Biochemist: The target is a cupin type-2 domain-containing protein, with this sequence: MLAAKSEVQVDNEEVRVTEWRLAPGSATGHHTHGMDYVIVPVVAGEMTIVAPNGERSKAQLAAGKSYFRKAGVQHDVLNETSTEIVFLEIELKP

The starting binder is a nanobody: EVQLQASGGGLVQAGGSLRLSCAASGRTYDIDAVAWFRQAPGKEREFVTAINWIDGSTSYTDSVKGRFTISRDNAKNTVYLEMNSLKPEDTAVYYCATLQGVFLTNLRHENWFDYWGQGTQVTVSS

Computed backbone of the complex, before any changes:
């Protein structure tokens, strides 16, 4: 499993912005989000989300269609498609 | 922020019926799905049913198919769970939850849902 690439673009007292690039066949690795966060898709695609118990779902990301999730989410994010997916993750510091 | 109010639980004999309600208030414009989960004593919380807010499609765990029906009243931002032919194994605390801002193809995991109502107790006696 290829590792997705990440790059921190902003990290200040209020927010951390990370760009994620998921090449075909790559994954973020299982993780727990410690902060509320916004996802801003940059390059559209279908990402696969895997819960800790292995339950899978798919989200269709559309460029510019942002969404919010609360802290505490635990998952792995995979790109099982043939094209790269890119999104920004904006974490909101308490 | 969205707030969810679940109600309608109670004690019922096996074979009986109950209707649960989940009323949403506050931020409701971006609800994408509503689901019911239940937790029996000593067991993990499990998926029961969900309704997609956008296209109205529904899904059910196998043990409730044909007995439970999820529906919504768009005018009131309320989701209903009609429970018929109730069995002792349906005894649990029932929770409703929302998914907002993103559409997911499989709604069967509690991690997909950020906002949860208080539970309502359903007890089915034999």
């Amino acid at each position: 499993m290829l590792a997705a690439k990440s790059e921190v673009q902003v990290d200040n007292e209020e927010v951390r912005v990370t760009e994620w690039r998921l090449a075909p066949g790559s994954a973020t690795g299982h993780h727990t989000h410690g902060m509320d966060y916004v996802i801003v898709p940059v390059v559209a695609g279908e990402m696969t989300i895997v819960a800790p118990n292995g339950e899978r779902s798919k989200a269709q990301l559309a460029a510019g269609k942002s969404y919010f999730r609360k802290a505490g989410v635990q998952h792995d994010v995979l790109n099982e498609t043939s094209t790269e997916i890119v999104f920004l993750e904006i974490e909101l510091k308490p | 922020e969205v707030q969810l109010q679940a109600s309608g639980g109670g004690l019922v004999q096996a074979g009986g019926s109950l209707r649960l309600s989940c009323a949403a208030s506050g931020r409701t414009y971006d609800i994408d799905a509503v689901a019911w989960f239940r937790q029996a004593p000593g067991k993990e919380r499990e998926f029961v049913t969900a309704i997609n807010w956008i296209d109205g499609s529904t899904s059910y765990t196998d043990s409730v198919k044909g007995r439970f029906t999820i529906s919504r009243d768009n005018a009131k931002n309320t989701v209903y769970l009609e429970m018929n032919s109730l069995k002792p194994e349906d005894t649990a605390v029932y929770y409703c939850a929302t998914l907002q801002g993103v559409f997911l193809t499989n709604l069967r995991h509690e991690n997909w849902f950020d906002y949860w109502g208080q539970g309502t107790q359903v007890t089915v006696s034999s």

Where do they meet?

Structural biologist: Every structure and outcome here is a model's prediction, plausible but untested by experiment. Numbering runs sequentially along each chain, without an antibody scheme. The binder's CDR3 loop lies along the target strand from Glu55 to Leu61, and also reaches target residues around Ala51 and from Tyr67 to Gln74. In the binder's framework, Glu1 forms a salt bridge with target Lys70. This design starts as the current lead.

Biochemist: What does N106G+D114N+Y115M do to the binder?

Structural biologist: Binder Asn106 hydrogen-bonds with target Glu55, Arg56 and Ser57, Asp114 forms a salt bridge with target Arg69, and Tyr115 rests against target Lys70. The variant is predicted to bind far worse. It has no reliable placement, but losing both an amide side chain and a charge pair is a plausible cause.

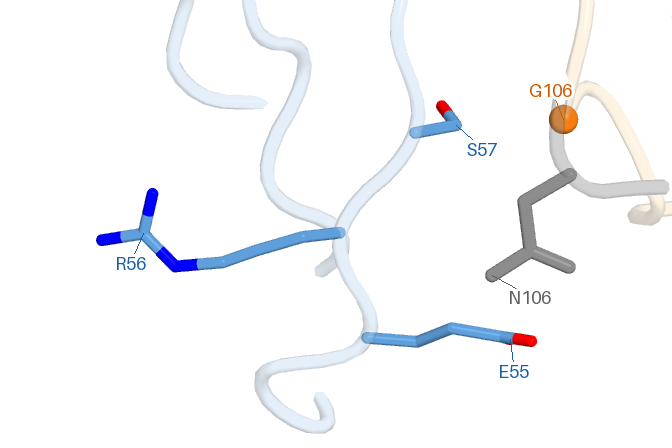
N106G beside target Glu55, Arg56 and Ser57, with the old side chain gray, the new one orange and target residues blue. Only one of the repeated predictions is pictured each time, with dashes for its possible hydrogen bonds; the discussion ignores those that don't recur across predictions.

Biochemist: And G101Y+F103L+R108L?

Structural biologist: These residues only graze the target: Gly101 at Ser66 and Tyr67, Phe103 at Lys58 to Gln60, and Arg108 at Glu55. The variant ranks far lower, with no dependable pose. Such faint contacts don't explain the drop.

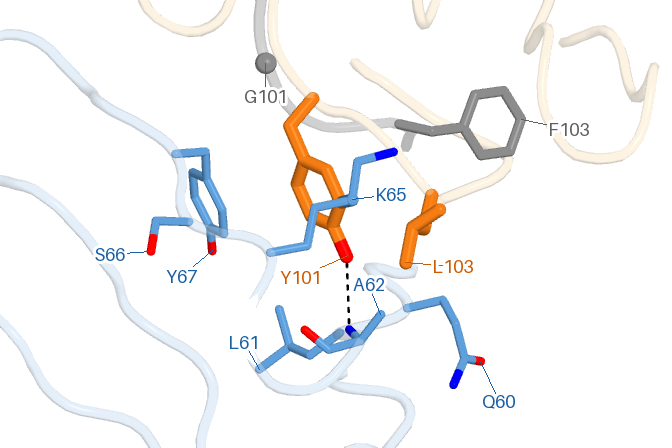
G101Y and F103L near target Gln60, Ser66 and Tyr67.

Biochemist: How about L104V+N111E+D114E?

Structural biologist: Leu104 touches target Ala59, Asn111 hydrogen-bonds with target Arg69 and Gln74, and Asp114 pairs with that arginine. This is expected to be a weaker binder, and its placement is uncertain. Glutamate keeps the charge at 114, so side-chain length may matter, though either other mutation could be responsible.

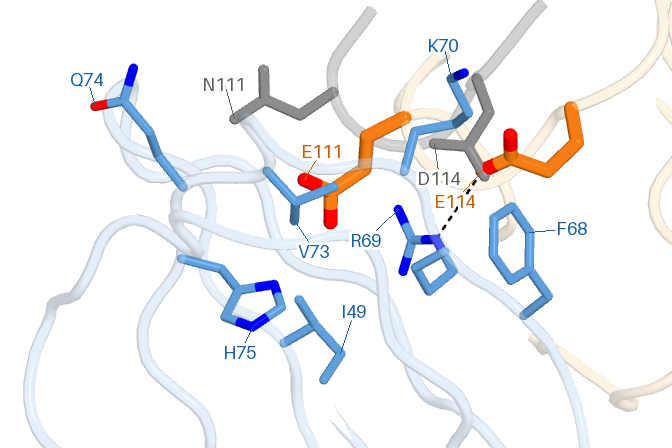
N111E and D114E near target Arg69, Lys70 and Gln74.

Biochemist: What about L104V+N106Y+N111E?

Structural biologist: This repeats the mutations facing target Ala59, Arg69 and Gln74, and replaces Asn106, which bonds to the target strand. It also underperforms in silico, without a clear pose. Asp114 is intact, so keeping it is evidently not enough.

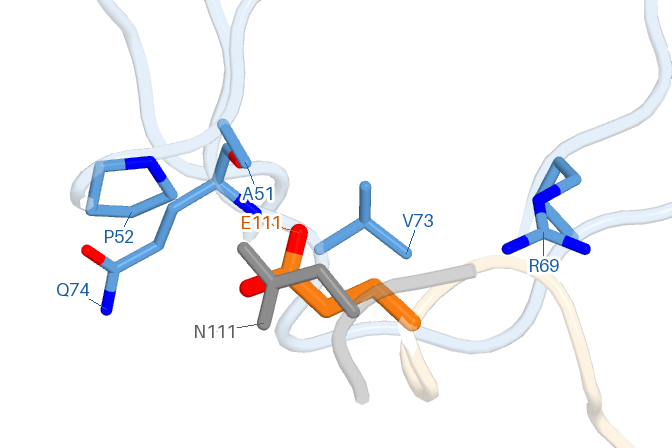
N111E near target Pro52, Arg69 and Gln74.

Biochemist: And L104F+N106G+D114F?

Structural biologist: The original residues meet target Ala59, Glu55 to Ser57, and Arg69 and Lys70, respectively. The variant is predicted to bind far worse. Its contacts are unresolved, but glycine has no side chain to bond with, and phenylalanine cannot form a salt bridge.

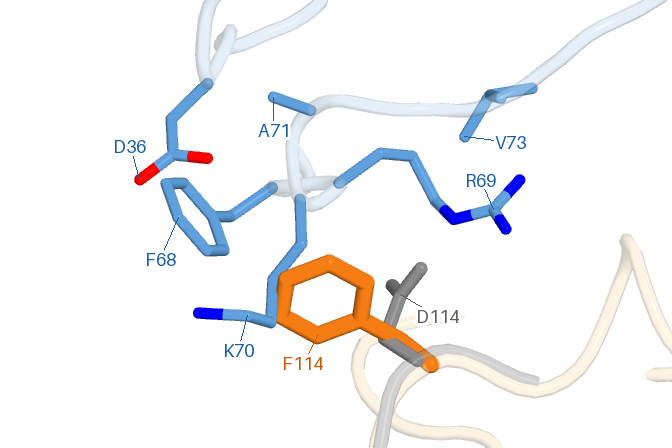
D114F laid onto the earlier design's pose, near target Arg69 and Lys70.

Biochemist: What happens with N106K+H109V+W112Y?

Structural biologist: Besides Asn106 on the target strand, this changes His109, which touches target Ala51 and Glu55 and bonds to Asn53, and Trp112, which covers target Ile49, Ala51, Glu55 and Ser57. The combination is predicted to be very harmful. No trustworthy pose emerges; perhaps too many neighboring contacts are disturbed at once.

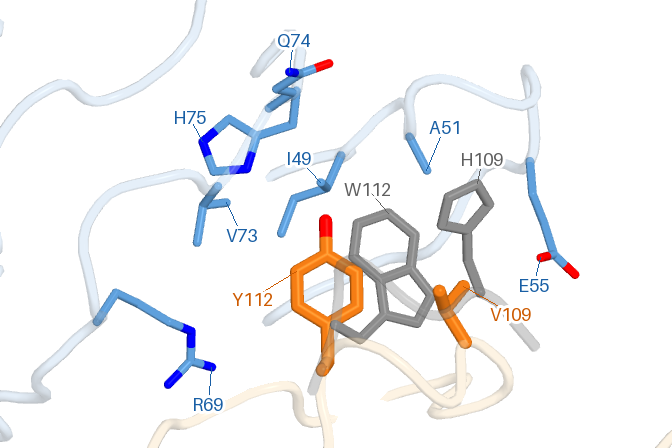
W112Y and H109V near target Ile49, Ala51 and Glu55.

Biochemist: And with G101A+R108F+N111G?

Structural biologist: Gly101 and Arg108 only brush the target, while Asn111 bonds with its Arg69 and Gln74. The variant ranks far lower and cannot be placed reliably. Glycine removes the amide that reaches target Gln74 and may loosen the loop.

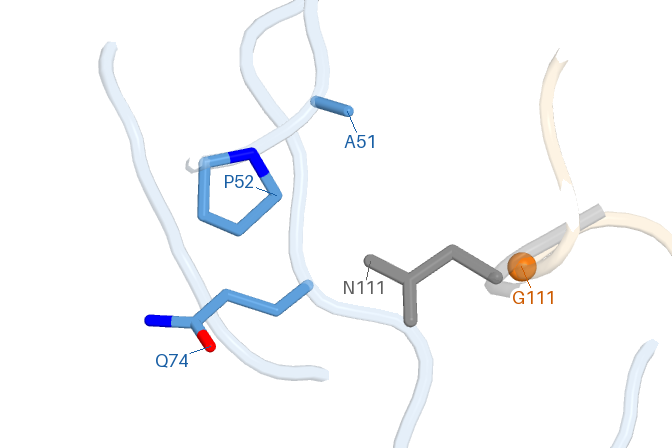
N111G near target Ala51, Pro52 and Gln74.

Biochemist: How does G101F+T105D+D114Q fare?

Structural biologist: Gly101 lies near target Tyr67, Thr105 hydrogen-bonds with target Ser57 and Lys58, and Asp114 pairs with target Arg69. It is expected to be a weaker binder, with no settled pose. The lost charge at 114 is one suspect, and added bulk at 101 another.

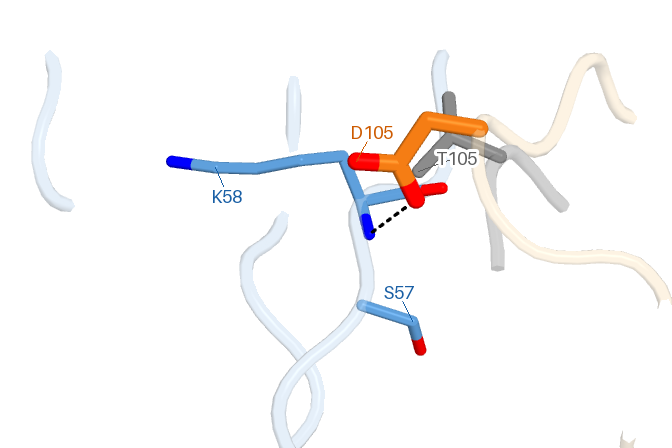
T105D beside target Ser57 and Lys58.

Biochemist: What about L104V+R108H+W112L?

Structural biologist: Leu104 meets target Ala59, Arg108 skims target Glu55, and Trp112 covers the patch around target Ala51. The variant ranks about the same, so the current lead stays. Val104 still touches Ala59, His108 bonds to Glu55, and Phe103 gains a backbone bond with target Gln60. However, Leu112 reaches only target Ser57, and Thr105 loses some strand contacts. The gains and losses may cancel.

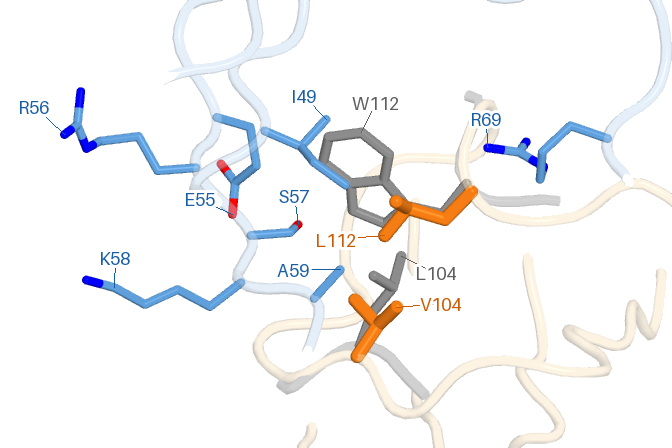
W112L and L104V near target Ile49, Ser57 and Ala59.

Biochemist: And T105D+W112F?

Structural biologist: Thr105 lies along target Ser57 and Lys58, and Trp112 spans target Ile49, Ala51, Glu55 and Ser57. This variant is predicted to bind better and becomes the current lead. Asp105 keeps the bonds to Lys58 and offers its side chain to Ser57. Phe112 keeps the patch except for Ile49, and Asp114 gains a bond to the backbone of target Lys70. A carboxylate plausibly suits a spot beside a hydroxyl and a lysine, though neither mutation appears alone.

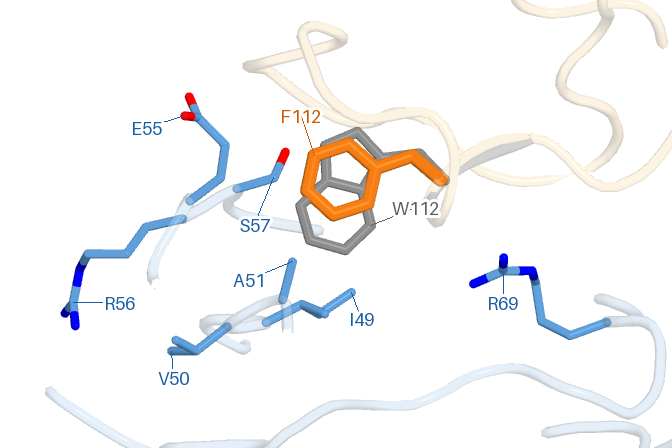
W112F near target Ile49, Ala51, Glu55 and Ser57.

Biochemist: From there, what does V102P+D105T+H109S do?

Structural biologist: Val102 touches target Tyr67, Asp105 bonds with target Ser57 and Lys58, and His109 meets target Ala51, Asn53 and Glu55. The variant underperforms the current lead in silico. Pro102 adds contact with target Ala59 and Phe103 bonds with target Gln60, but Thr105 lacks the side-chain bond to Ser57, and Ser109 retains only Glu55. Giving up the aspartate may be the cost.

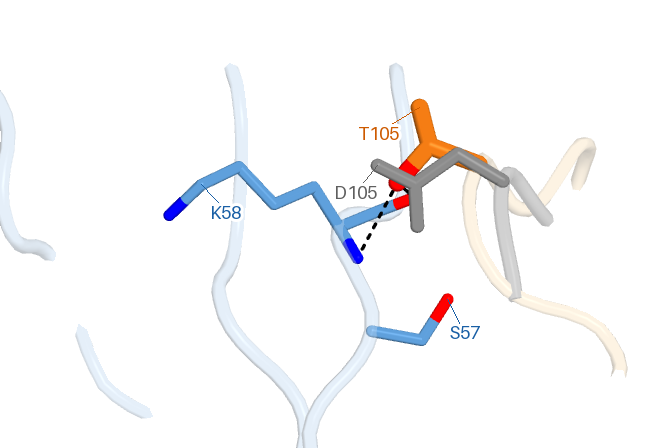
D105T beside target Ser57 and Lys58.

Biochemist: And F103P+H109S+N111D?

Structural biologist: Phe103 grazes target Lys58 to Gln60, His109 has the contacts just described, and Asn111 bonds with target Arg69 and Gln74. This ranks higher, and all three mutations join the current lead. Asp111 keeps the backbone bond to Arg69, loses Gln74 and leans on target Pro52, while Leu104 now reaches target Ser57. Pro103 makes little contact but may stiffen the loop, and the added acid may suit target Arg69 and Lys70 nearby. Ser109 touches only target Glu55, so histidine's other contacts seem dispensable here.

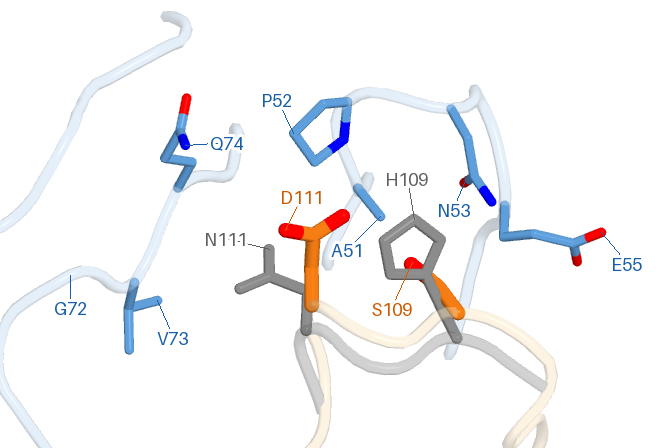
N111D and H109S near target Pro52, Asn53, Glu55 and Gln74.

Biochemist: What about V102N+R108F+D114V?

Structural biologist: In the current lead, Val102 sits against target Tyr67, Arg108 against target Glu55, and Asp114 against target Arg69 and Lys70. This is expected to be a much weaker binder. No pose is convincing, but removing charges that complement the target is a likely penalty.

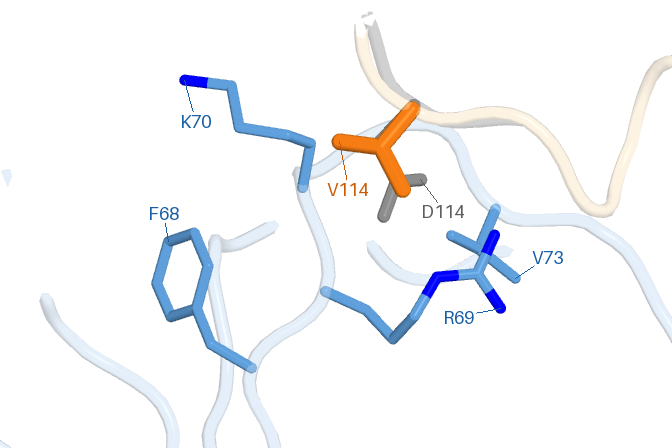
D114V laid onto the earlier design's pose, near target Phe68, Arg69 and Lys70.

Biochemist: How does D105Q+F112S+D114Y compare?

Structural biologist: Asp105 holds target Ser57 and Lys58, Phe112 covers target Ala51, Glu55 and Ser57, and Asp114 pairs with target Arg69. The set is predicted to be very harmful, leaving the placement uncertain. Removing both acids and the ring probably weakens several anchors together.

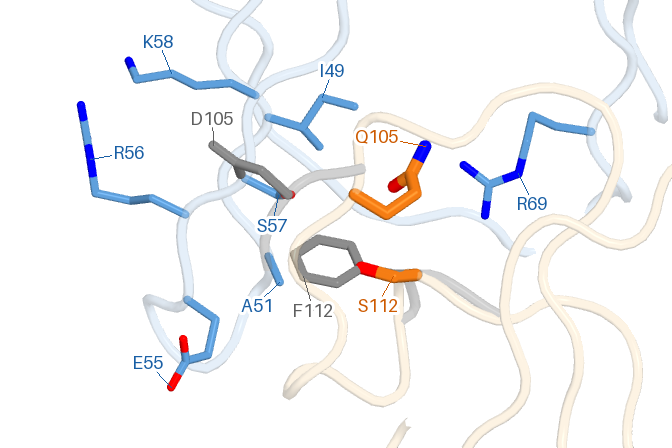
D105Q and F112S laid onto the earlier design's pose, near target Ala51, Ser57 and Lys58.

Biochemist: And L104Y+F112L+D114W?

Structural biologist: Leu104 contacts target Ser57 and Ala59, Phe112 the patch around target Ala51, and Asp114 target Arg69 and Lys70. It ranks far lower, without a reliable pose. Leucine at 112 is tolerated in an earlier combination, so I suspect the lost salt bridge or the bulky new rings.

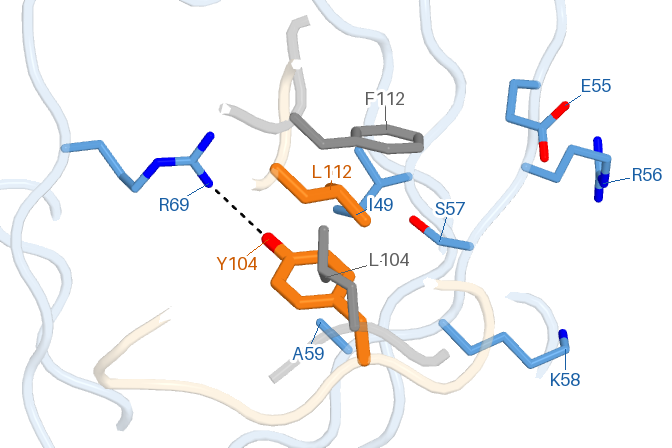
L104Y and F112L near target Glu55, Ser57 and Ala59.

Biochemist: What does Y29S+D32L+V102P do?

Structural biologist: Binder Tyr29 and Asp32, in CDR1, make no lasting target contact, and Val102 touches target Tyr67. The variant outperforms the current lead in silico and replaces it. Pro102 spans target Ala59 and Tyr67, and Pro103 gains a backbone bond with target Gln60. Consecutive prolines may hold the loop in a shape that fits the strand. Ser29 and Leu32 still make no steady contact, but an indirect contribution is possible, especially as V102P also occurs in a lower-ranked variant.

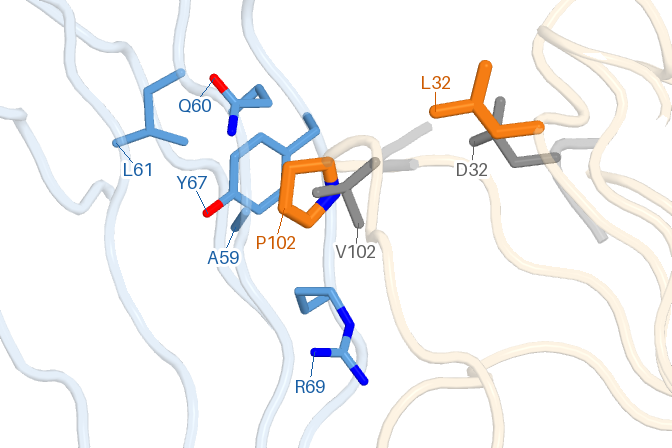
V102P and D32L, with target Ala59, Gln60 and Tyr67.

Biochemist: And W53F+S57K+Q100L?

Structural biologist: The binder's own Trp53 and Ser57, in CDR2, have no persistent target contact, and Gln100 just brushes target Tyr67. The mutations are predicted to be harmless but bring no clear gain, so they are not kept. Pro102 picks up target Leu61, while the mutated residues stay peripheral, which probably explains the tie.

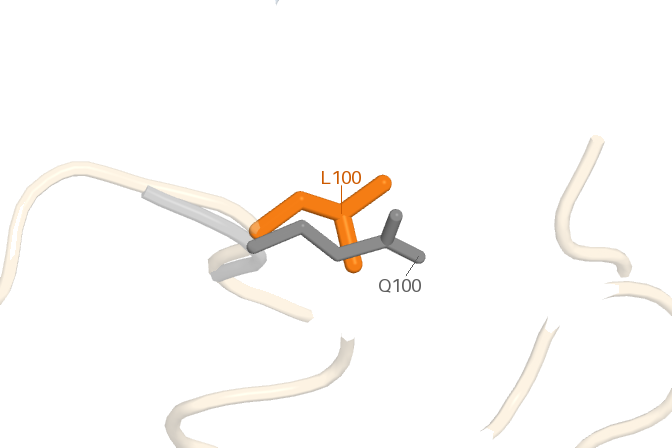
Q100L, with no target residue close enough to be drawn.

Biochemist: What about D111E+F112W+F113L?

Structural biologist: Asp111 meets target Pro52 and Arg69, Phe112 now rests on target Ala51 and Ser57, and Phe113 skims target Arg69. The variant is predicted to bind far worse. Trp112 adds contacts with target Glu55, Arg56 and Arg69, yet Glu111 loses Pro52, Leu113 makes no stable contact, and Asp114 lets go of target Lys70. Larger side chains at 111 and 112 may shift this stretch of loop, so that one residue gains at its neighbors' expense.

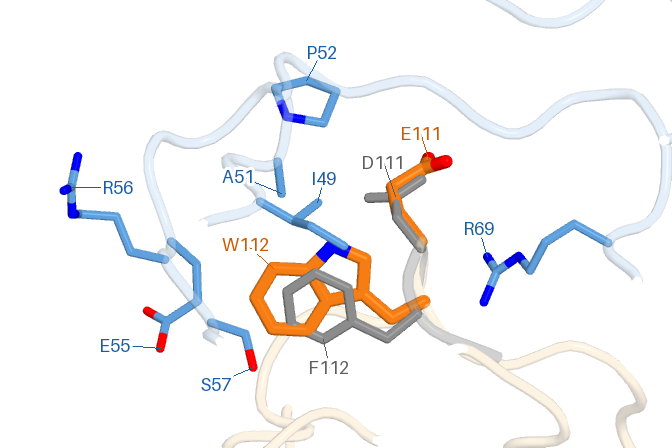
F112W and D111E near target Ala51, Pro52, Ser57 and Arg69.

Biochemist: And D105E+S109F+F112L?

Structural biologist: Asp105 bonds with target Ser57 and Lys58, Ser109 touches target Glu55, and Phe112 covers target Ala51 and Ser57. This ranks far lower, with no credible pose. Glutamate may be too long to reproduce aspartate's bonds, though the other mutations could matter as much.

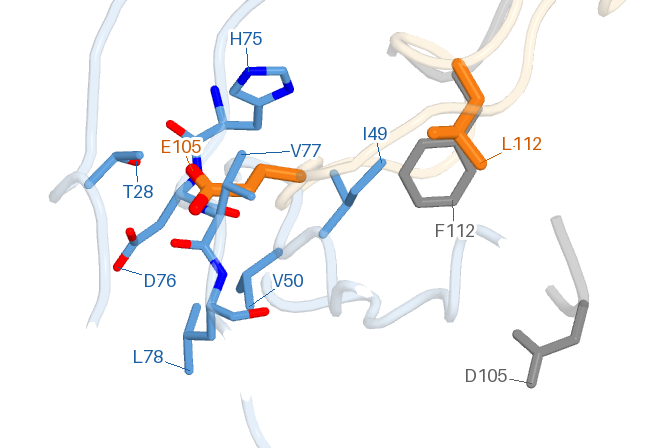
D105E and F112L laid onto the earlier design's pose, with target Ile49, Val50 and His75.

Biochemist: Which design is best overall?

Structural biologist: The one carrying Y29S+D32L+V102P+F103P+T105D+H109S+N111D+W112F. It is predicted to bind far better than the start, with moderate confidence in the modelled interface. Its sequence is: EVQLQASGGGLVQAGGSLRLSCAASGRTSDILAVAWFRQAPGKEREFVTAINWIDGSTSYTDSVKGRFTISRDNAKNTVYLEMNSLKPEDTAVYYCATLQGPPLDNLRSEDFFDYWGQGTQVTVSS

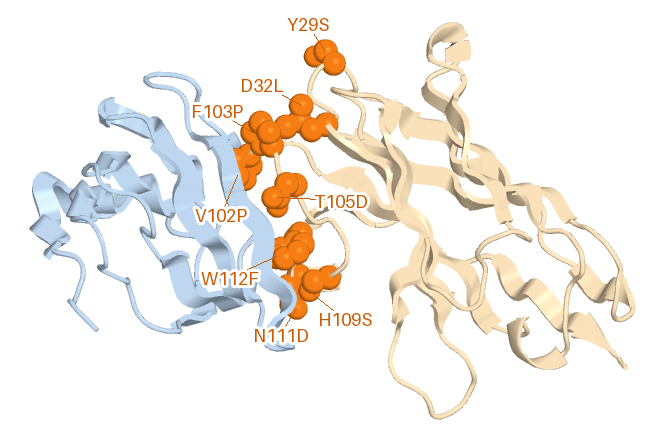
The whole final complex, with the target pale blue, the binder pale orange and side chains that differ from the start as orange spheres.

Biochemist: So what does this target want from a binder?

Structural biologist: The predictions favor a CDR3 that follows the target strand from Glu55 to Gln60, although every variant combines mutations, so individual preferences are inferences. They favor prolines at binder positions 102 and 103, beside target Tyr67, Ala59 and Gln60, then an aliphatic residue at 104 and short hydrogen-bonding side chains, Asp105 and Asn106, along the strand.

Further along the binder, a small serine suffices at 109, aspartate suits 111 beside target Pro52, and phenylalanine suits 112 over target Ala51 and Ser57. Binder Asp114 and Glu1 supply negative charge for target Arg69 and Lys70, with Tyr115 resting on target Phe68 and Lys70.

The predictions argue against replacing Asn106 or Asp114, since every variant that does so ranks lower. They also disfavor combinations with longer side chains at 105, glutamate or glycine at 111, or aromatic rings at 101 or 104. Keeping a charge may not be enough: at 105, 111 and 114, the favored design has aspartate, and every variant with glutamate there underperforms in silico.